A tyrosine at the end of a helix is the landmark of this site on alkyl hydroperoxide reductase from Deinococcus. Its ring offers a broad face to nonpolar side chains, amid a mixture of hydrophobic and charged neighbours.

Target sequence: MDWPAPTDFVHGDPLPSPQDWTRPGLVMTFNLECPGCVSRGIPFLKRLHAEFGDAVHLLAMHTSHGHRKLPREDVEPTLKKFAQTYAKLPFPVALDLSGTLARHWHTEGTPHWLAFAPGGDLIRSVYGSQENAQTRLQYLLEEWTGRGAEDRA

Starting binder, an 86-residue helical miniprotein: HHHHRRSRLLELMEDVFEFFEFLFDLLEEYGDPAGGDEEFEALEAAFEEELDEDGPSEEKLDEFYDRLYAAYIRIIRRIFRRRRRR

Backbone model:
């Protein structure tokens, strides 16, 4: 399965491939030059982590797909500062420097949300950062964890 | 709802403060000596004005967020342009 190498994780501990997961997980592809990613996607992923992070895998993947390709030395220092200092992300951040992973998954652009079942099946693919995308992802994580599903119609 | 709304307001306030701090750090380390970002400076002054009153509403904080992200995009693109091979 195509997945970032351990050395491509620039924040937090490396996350193993979904083939090794015993829980489902959600990957958000993003880019530092993507306004919707930074203004809506990252804050929403932080909220998902606060509510579900003990029960699902969460990963932000910085991709060049749909954006200018930059050398790693031009991206990684700023990405680390964003993740560690400003956003204080409680989940791992990995690099898809070439954009190959995001392209393999047929992402439409950024932000793009990829839901993997335990064992590696891609079961949801959601593009965007607007409220309808967030609502769909919220319900998915509630369904996965059993949290809030009984209280929401 | 009161607890949920108060919690969200405090969270938004903290995020806005940290965003200003982050953009300040970016401008100091990577900014062009020829100048800063005029809209970011005006936004900082507007935010300080809100703090001198009763503090900004959630709606006002959302407006600050949008303008901060616009400033962020201008700043980050300028930083990445300077890092590219010339």
């Amino acid at each position: 399965m195509d997945w970032p190498a351990p050395t491509d994780f620039v924040h937090g501990d490396p996350l193993p491939s979904p083939q090794d997961w015993t829980r489902p997980g959600l990957v958000m592809t993003f880019n530092l030059e993507c306004p919707g990613c930074v203004s809506r996607g990252i804050p929403f992923l932080k909220r998902l982590h606060a509510e579900f992070g003990d029960a699902v895998h969460l990963l932000a993947m910085h991709t060049s797909h749909g954006h200018r390709k930059l050398p790693r030395e031009d991206v990684e220092p700023t990405l680390k500062k964003f993740a560690q200092t400003y956003a204080k992300l409680p989940f791992p951040v990995a690099l898809d420097l070439s954009g190959t992973l995001a392209r393999h998954w047929h992402t439409e652009g950024t932000p793009h949300w990829l839901a993997f079942a335990p064992g590696g099946d891609l079961i949801r693919s959601v593009y965007g950062s607007q409220e309808n995308a967030q609502t769909r992802l919220q319900y998915l994580l509630e369904e996965w964890t059993g949290r809030g599903a009984e209280d929401r119609a | 709802h009161h607890h949920h709304r108060r919690s969200r307001l405090l969270e938004l306030m903290e995020d806005v403060f940290e965003f200003f701090e982050f953009l300040f750090d970016l401008l100091e380390e990577y900014g062009d000596p020829a100048g800063g970002d005029e809209e970011f400076e005006a936004l900082e002054a507007a935010f300080e004005e809100e703090l001198d009153e009763d503090g900004p509403s959630e709606e006002k904080l959302d407006e600050f967020y949008d303008r901060l992200y616009a400033a962020y995009i201008r700043i980050i693109r300028r930083i990445f342009r300077r890092r590219r091979r010339r």

At the outset, the binder's first helix rests F19 and F22 against this tyrosine, target Y86, while its third helix runs past target L32, E33 and P35. All structures and effects on binding described here come from computation rather than experiment. Each candidate makes substitutions in the baseline, the best binder so far, and is compared with it.

## Candidate 1: positions 22, 25 and 26

With F to I at position 22, D to N at 25 and L to M at 26, predicted binding is much stronger. The binder shifts on the target. Its I22 meets target V38, Y86 and A87, where F22 lay against K81, F82 and Y86. Positions 25 and 26, previously almost idle, both engage target Y86: N25 hydrogen-bonds to its backbone and M26 rests against it. Binder R8 and E11 also gain salt bridges to target E131 and R47.

A closer fit around the tyrosine is a plausible cause, though no single substitution can take the credit. All three enter the baseline.

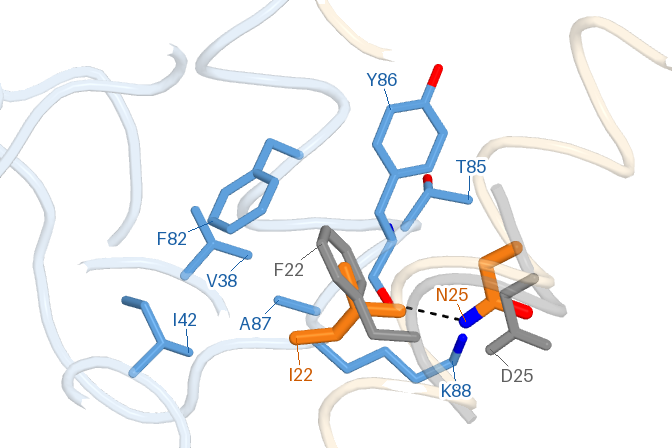
F to I at 22 and D to N at 25 near target V38, Y86 and A87, with the old binder laid onto the new pose, old side chains gray, new ones orange and target residues blue. The close-ups each come from a single predicted structure, whose polar contacts are dashed; the discussion ignores those that don't recur across predictions.

## Candidate 2: positions 8 and 69

Changing R to H at position 8 and Y to Q at 69 leaves predicted binding about the same. Binder H8 replaces the salt bridge to target E131 with a hydrogen bond. Q69 keeps the tyrosine's contact with target P35, gives up G36 and hydrogen-bonds to S39. Gains and losses may balance, and the baseline stands.

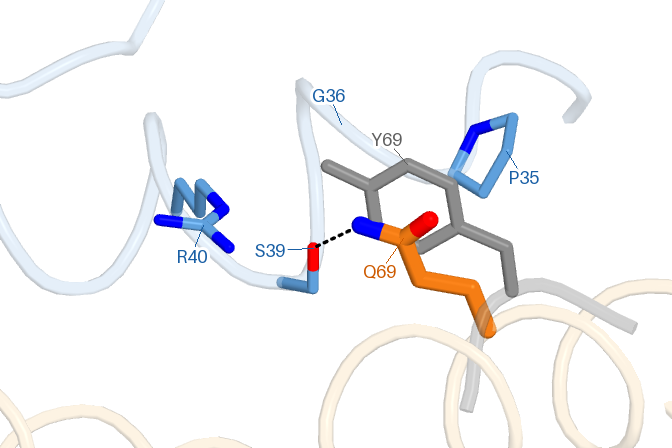
Y to Q at 69, beside target P35, G36 and S39.

## Candidate 3: positions 18 and 65

Predicted binding hardly changes with E to R at position 18 and Y to H at 65. Binder R18 still touches target P43 and K46, but loses the glutamate's salt bridge to K46 and brings positive charge near R47. H65 retains contact with target R40 and adds S39. The charge reversal is surprisingly well tolerated, suggesting that this salt bridge is dispensable. Neither substitution is kept.

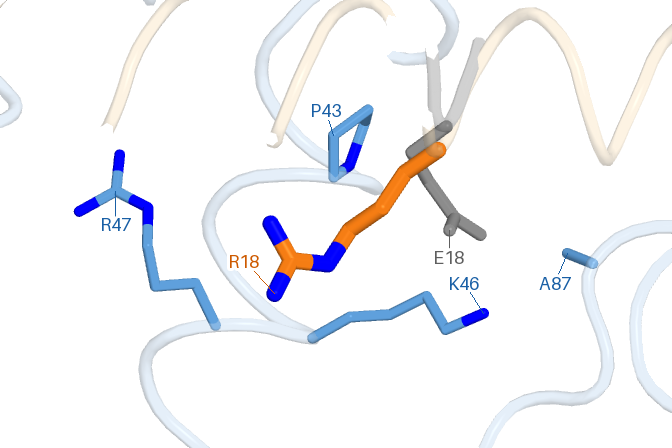
E to R at 18, beside target P43, K46 and R47.

## Candidate 4: positions 14 and 72

E to W at position 14, together with Y to M at 72, makes predicted binding much weaker. Binder Y72 lies against target L32, P35 and V38 and hydrogen-bonds to the L32 backbone. Methionine has no hydroxyl to make that bond and loses L32 altogether. W14 adds bulk against target K46 and R47, where glutamate only grazed R47. The lost tyrosine anchor is the likelier cause, though the tryptophan may contribute. The baseline is retained.

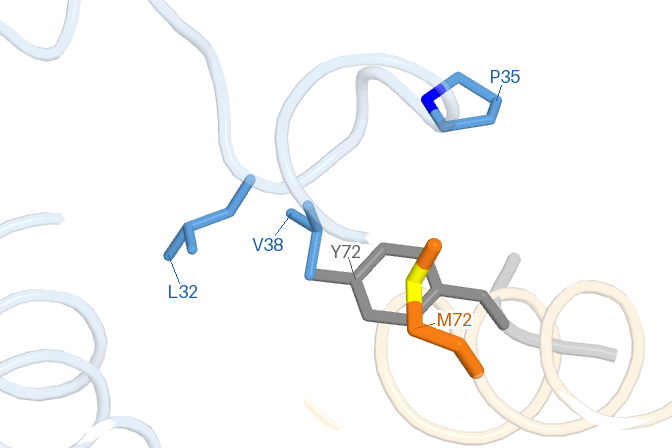
Y to M at 72, with target L32, P35 and V38.

## Candidate 5: positions 22 and 61

The pairing of I to Q at position 22 and L to Q at 61 gives much weaker predicted binding. No reliable bound arrangement emerges. Binder I22 occupied a largely nonpolar patch of target V38, Y86 and A87, where an amide would probably lack partners. L61 had no lasting target contact, but replacing it could disturb the binder's fold. Both substitutions are dropped.

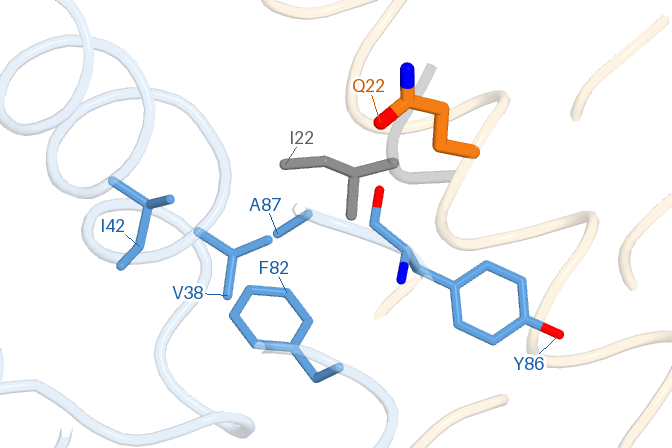
I to Q at 22, with target V38, Y86 and A87.

## Candidate 6: positions 19 and 73

After F to L at position 19 and I to Y at 73, predicted binding is essentially unchanged. Binder L19 touches target V38 and S39 just as phenylalanine does, so the ring appears unnecessary. At binder position 73, contact moves from target P35 to E33. The baseline stays.

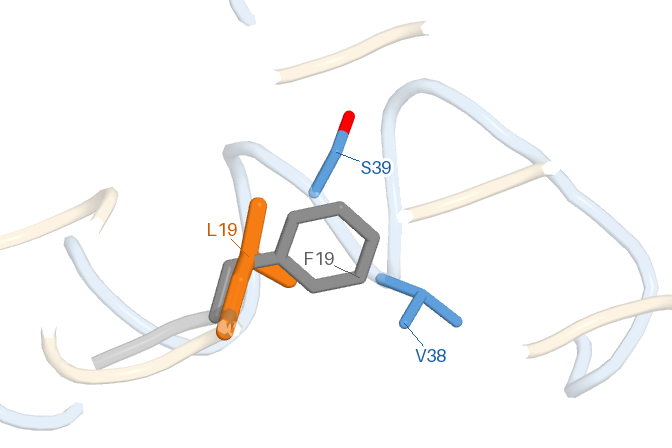
F to L at 19, beside target V38 and S39.

## Candidate 7: positions 19 and 84

Predicted binding is much weaker with F to N at position 19 and R to L at 84. The binder cannot be placed with confidence. Asparagine may cover target V38 and S39 poorly, and it is also a poor helix former. Leucine removes a positive charge near target R68, which on its face should help, so the former contacts do not settle which substitution is responsible. Neither is carried forward.

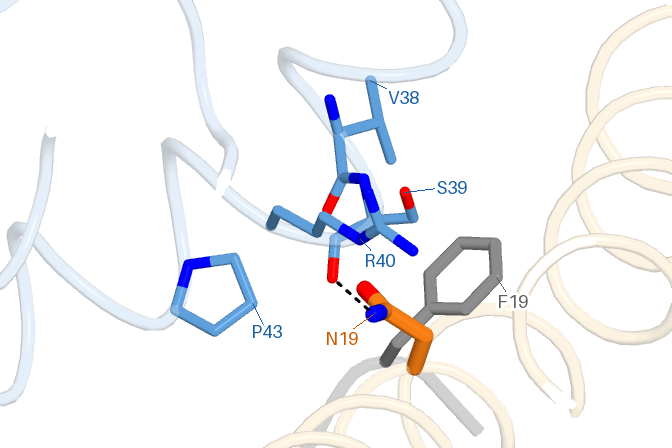
F to N at 19, with target V38, S39 and R40.

## Candidate 8: positions 65 and 69

Y to L at position 65 and Y to N at 69 yield stronger predicted binding. Binder N69 keeps contact with target P35, gives up G36 and hydrogen-bonds to S39. L65 only brushes target S39 and R40, whereas the tyrosine leaned on R40. That arginine now forms a salt bridge with binder D15, although binder E11 loses its bridge to target R47.

Q69 made a hydrogen bond to the same serine without a net gain, so that bond alone may not explain the result. Removing two bulky rings may let the helices settle better. Both substitutions join the baseline.

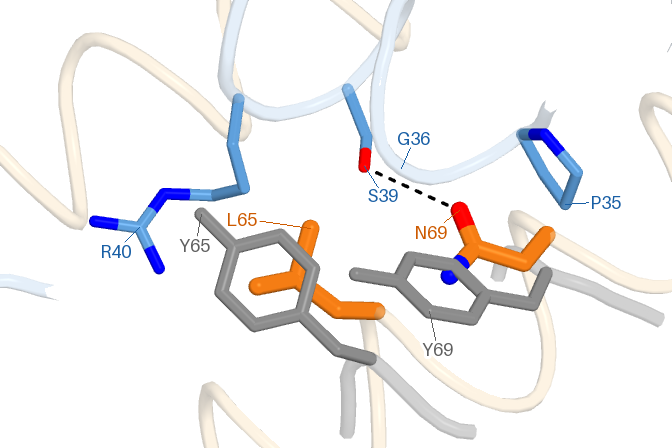
Y to N at 69 and Y to L at 65, near target P35, S39 and R40.

## Candidate 9: positions 2, 5 and 73

H to S at position 2, R to E at 5 and I to L at 73 have no appreciable effect on predicted binding. The first two remove only glancing contacts with target E150 and Q138. Binder L73 touches target E33 and P35 as isoleucine does, suggesting that the branching matters little. The baseline holds.

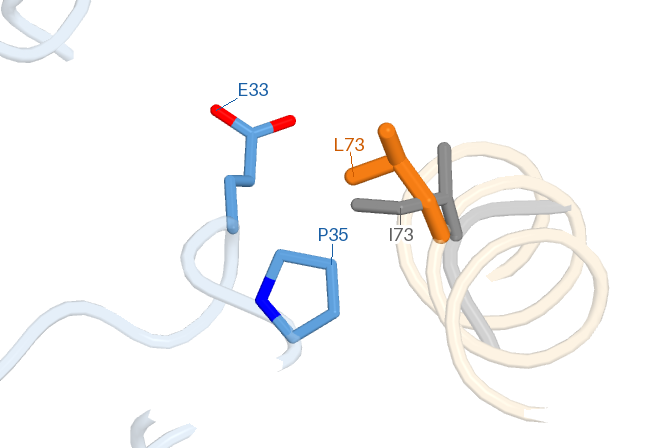
I to L at 73, beside target E33 and P35.

## Candidate 10: positions 73 and 76

With I to R at position 73 and I to F at 76, predicted binding stays level. Binder R73 keeps target P35 but loses E33. F76 extends beyond the isoleucine's contact with target L32 to reach E33 and T78. Meanwhile, binder F80 loses target L32 and E33, and binder R77 loses its salt bridge to E33. The added ring seems mainly to redistribute contacts, and neither substitution is adopted.

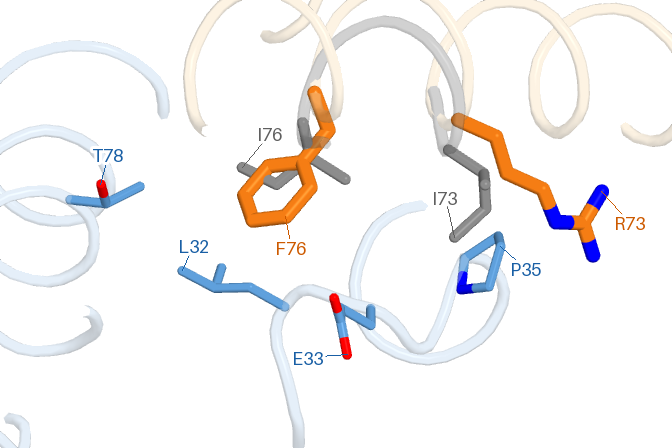
I to F at 76 and I to R at 73, near target L32, E33, P35 and T78.

## Candidate 11: positions 15, 30 and 76

Combining D to N at position 15, Y to E at 30 and I to L at 76 makes predicted binding much weaker. Neutral N15 still touches target P43 but loses the aspartate's salt bridges to R40 and R47. The binder shifts, and its E18 leaves target P43 and K46. E30 gives up a faint contact with target Y86, while L76 keeps L32 and adds E33. Losing the charge at 15 is a plausible cause, though it is not tested alone. The baseline remains.

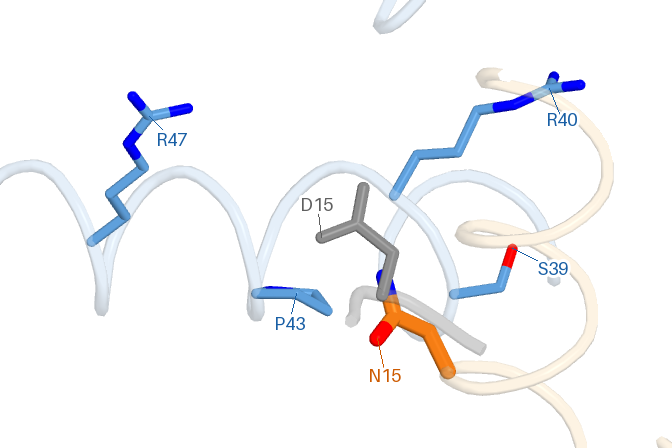
D to N at 15, with target R40, P43 and R47.

## Candidate 12: positions 12, 26 and 80

Weaker predicted binding follows L to I at position 12, M to W at 26 and F to Y at 80. Binder I12 sits more firmly against target R40, and W26 adds F82 to the contact with Y86, but binder I22 loses target V38. Y80 keeps target E33, L70 and T78 while exchanging L32 for D74. The larger aromatics may draw the binder away from useful hydrophobic contacts. All three substitutions are set aside.

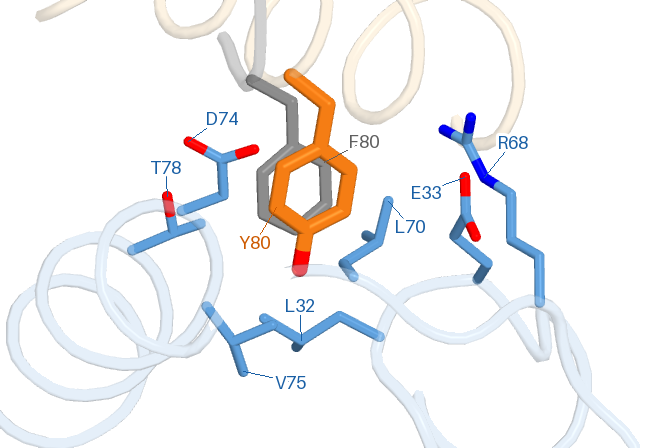
F to Y at 80, among target L32, E33, L70, D74 and T78.

## Candidate 13: positions 19 and 83

Predicted binding is stronger with F to T at position 19 and R to V at 83. Binder T19 keeps target S39 but releases V38. V83 merely grazes target T78, giving up the arginine's hydrogen bond to it and its contact with P77.

These losses do not explain the gain, though smaller side chains may ease the fit. The result also shows that polarity at 19 is acceptable, so it cannot alone account for the outcome with asparagine. Both substitutions pass into the baseline.

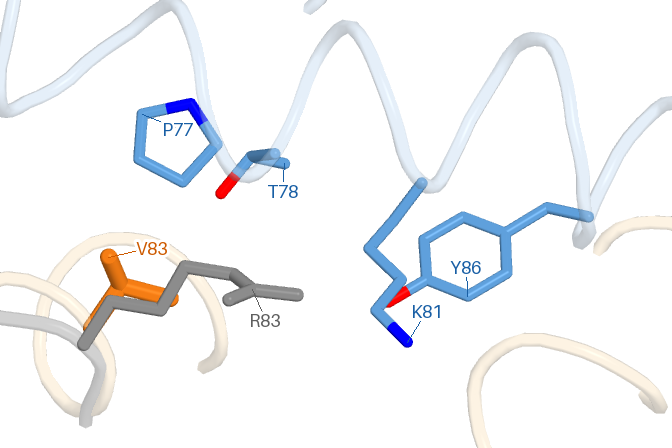
R to V at 83, near target P77 and T78.

## Candidate 14: positions 7 and 33

S to R at position 7 and P to E at 33 leave predicted binding much as it was. Binder R7 just reaches target Q138, E142 and D151, where serine made no lasting contact, probably too loosely to benefit from the acids. Binder position 33, in a loop, stays clear of the target. The baseline is unchanged.

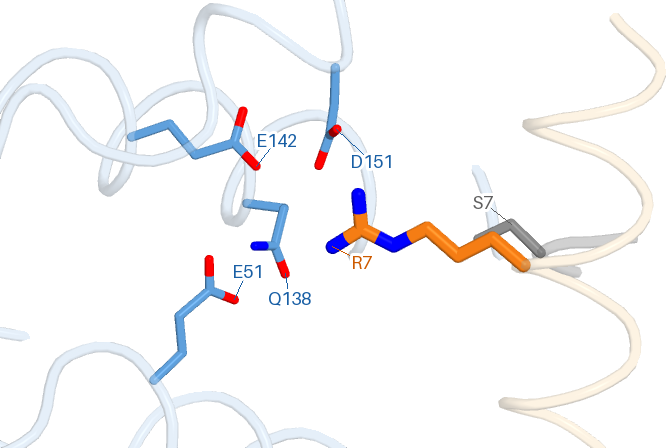
S to R at 7, near target Q138, E142 and D151.

## Candidate 15: positions 8, 18 and 73

For R to E at position 8, E to V at 18 and I to L at 73, predicted binding is weaker. Binder E8 faces target E131 with a like charge in place of a salt bridge. V18 loses target P43 and K46, and the binder shifts. L73, tolerated earlier, adds target P35 to its contact with E33.

Since H8 and R18 each gave up a salt bridge without a net cost, repulsion at 8 or lost reach at 18 is the likelier explanation. None of the substitutions is kept.

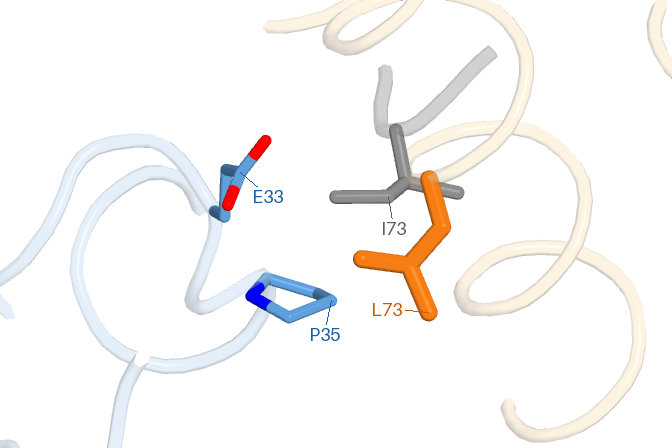
I to L at 73, with target E33 and P35.

## Candidate 16: positions 11 and 84

E to A at position 11 and R to K at 84 make little difference to predicted binding. Binder A11 loses contact with target R47. In this baseline binder R84 forms a salt bridge with target D74, which lysine preserves. The binder shifts, its E14 losing a salt bridge to target R47 and its E18 leaving P43 and K46, without evident cost. The baseline stands.

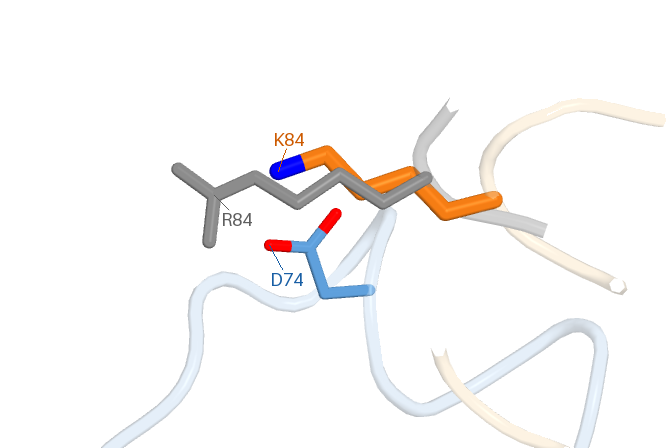
R to K at 84, beside target D74.

## Candidate 17: positions 55, 56 and 74

With G to A at position 55, P to E at 56 and R to N at 74, predicted binding is much weaker. None of these binder positions has lasting target contact before or after. The binder shifts and loses contacts at E14 and E18, but candidate 16 tolerates similar losses, so contacts do not explain the result. Replacing the loop's glycine and proline, or putting asparagine in the third helix, may unsettle the fold. The substitutions are rejected.

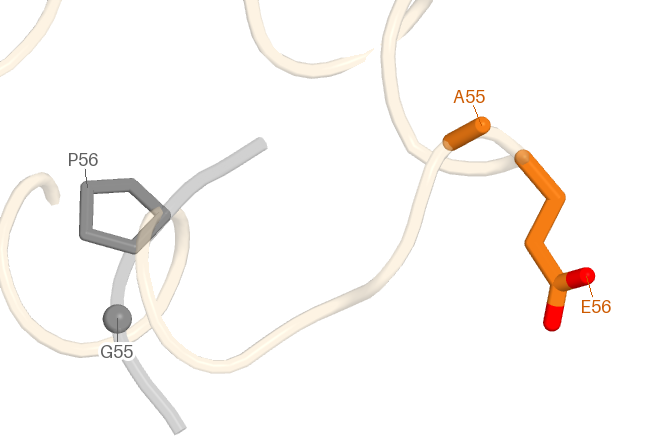
G to A at 55 and P to E at 56, with the old binder laid onto the new pose and no target residue close enough to draw.

## What the predictions favor

The best design is candidate 13, which also carries the substitutions of candidates 1 and 8. Its modelled interface is confident, and its predicted binding is much stronger than that of the starting binder.

Final binder: HHHHRRSRLLELMEDVFETFEILFNMLEEYGDPAGGDEEFEALEAAFEEELDEDGPSEEKLDEFLDRLNAAYIRIIRRIFRRVRRR

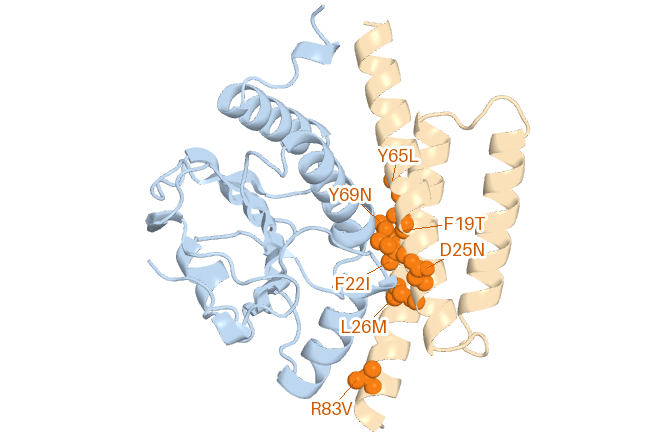
The final complex, with the target pale blue, the binder pale orange and side chains that differ from the start as orange spheres.

Because substitutions come in groups, preferences at single positions remain inferences. Around target Y86, the predictions favor a branched hydrophobe at binder position 22, an amide at 25 to bond with the backbone, and a flexible nonpolar chain at 26. Around target L32, they favor binder Y72, with its ring and hydroxyl, and an unsubstituted phenyl ring at 80. Near target S39, the compact polar binder residues T19 and N69 fit well, and modest nonpolar side chains suffice at 65 and 83.

Among charges, the predictions favor an acid at binder position 15 facing target R47, a base or hydrogen-bond donor at 8 facing target E131, and a base at 84 facing target D74. Binder position 73 accepts varied side chains. They argue against a polar residue at 22, asparagine at 19 paired with leucine at 84, an acid at 8, and extra bulk at 26 and 80 together. They also advise care with binder G55, P56 and R74, which may support the interface without touching the target.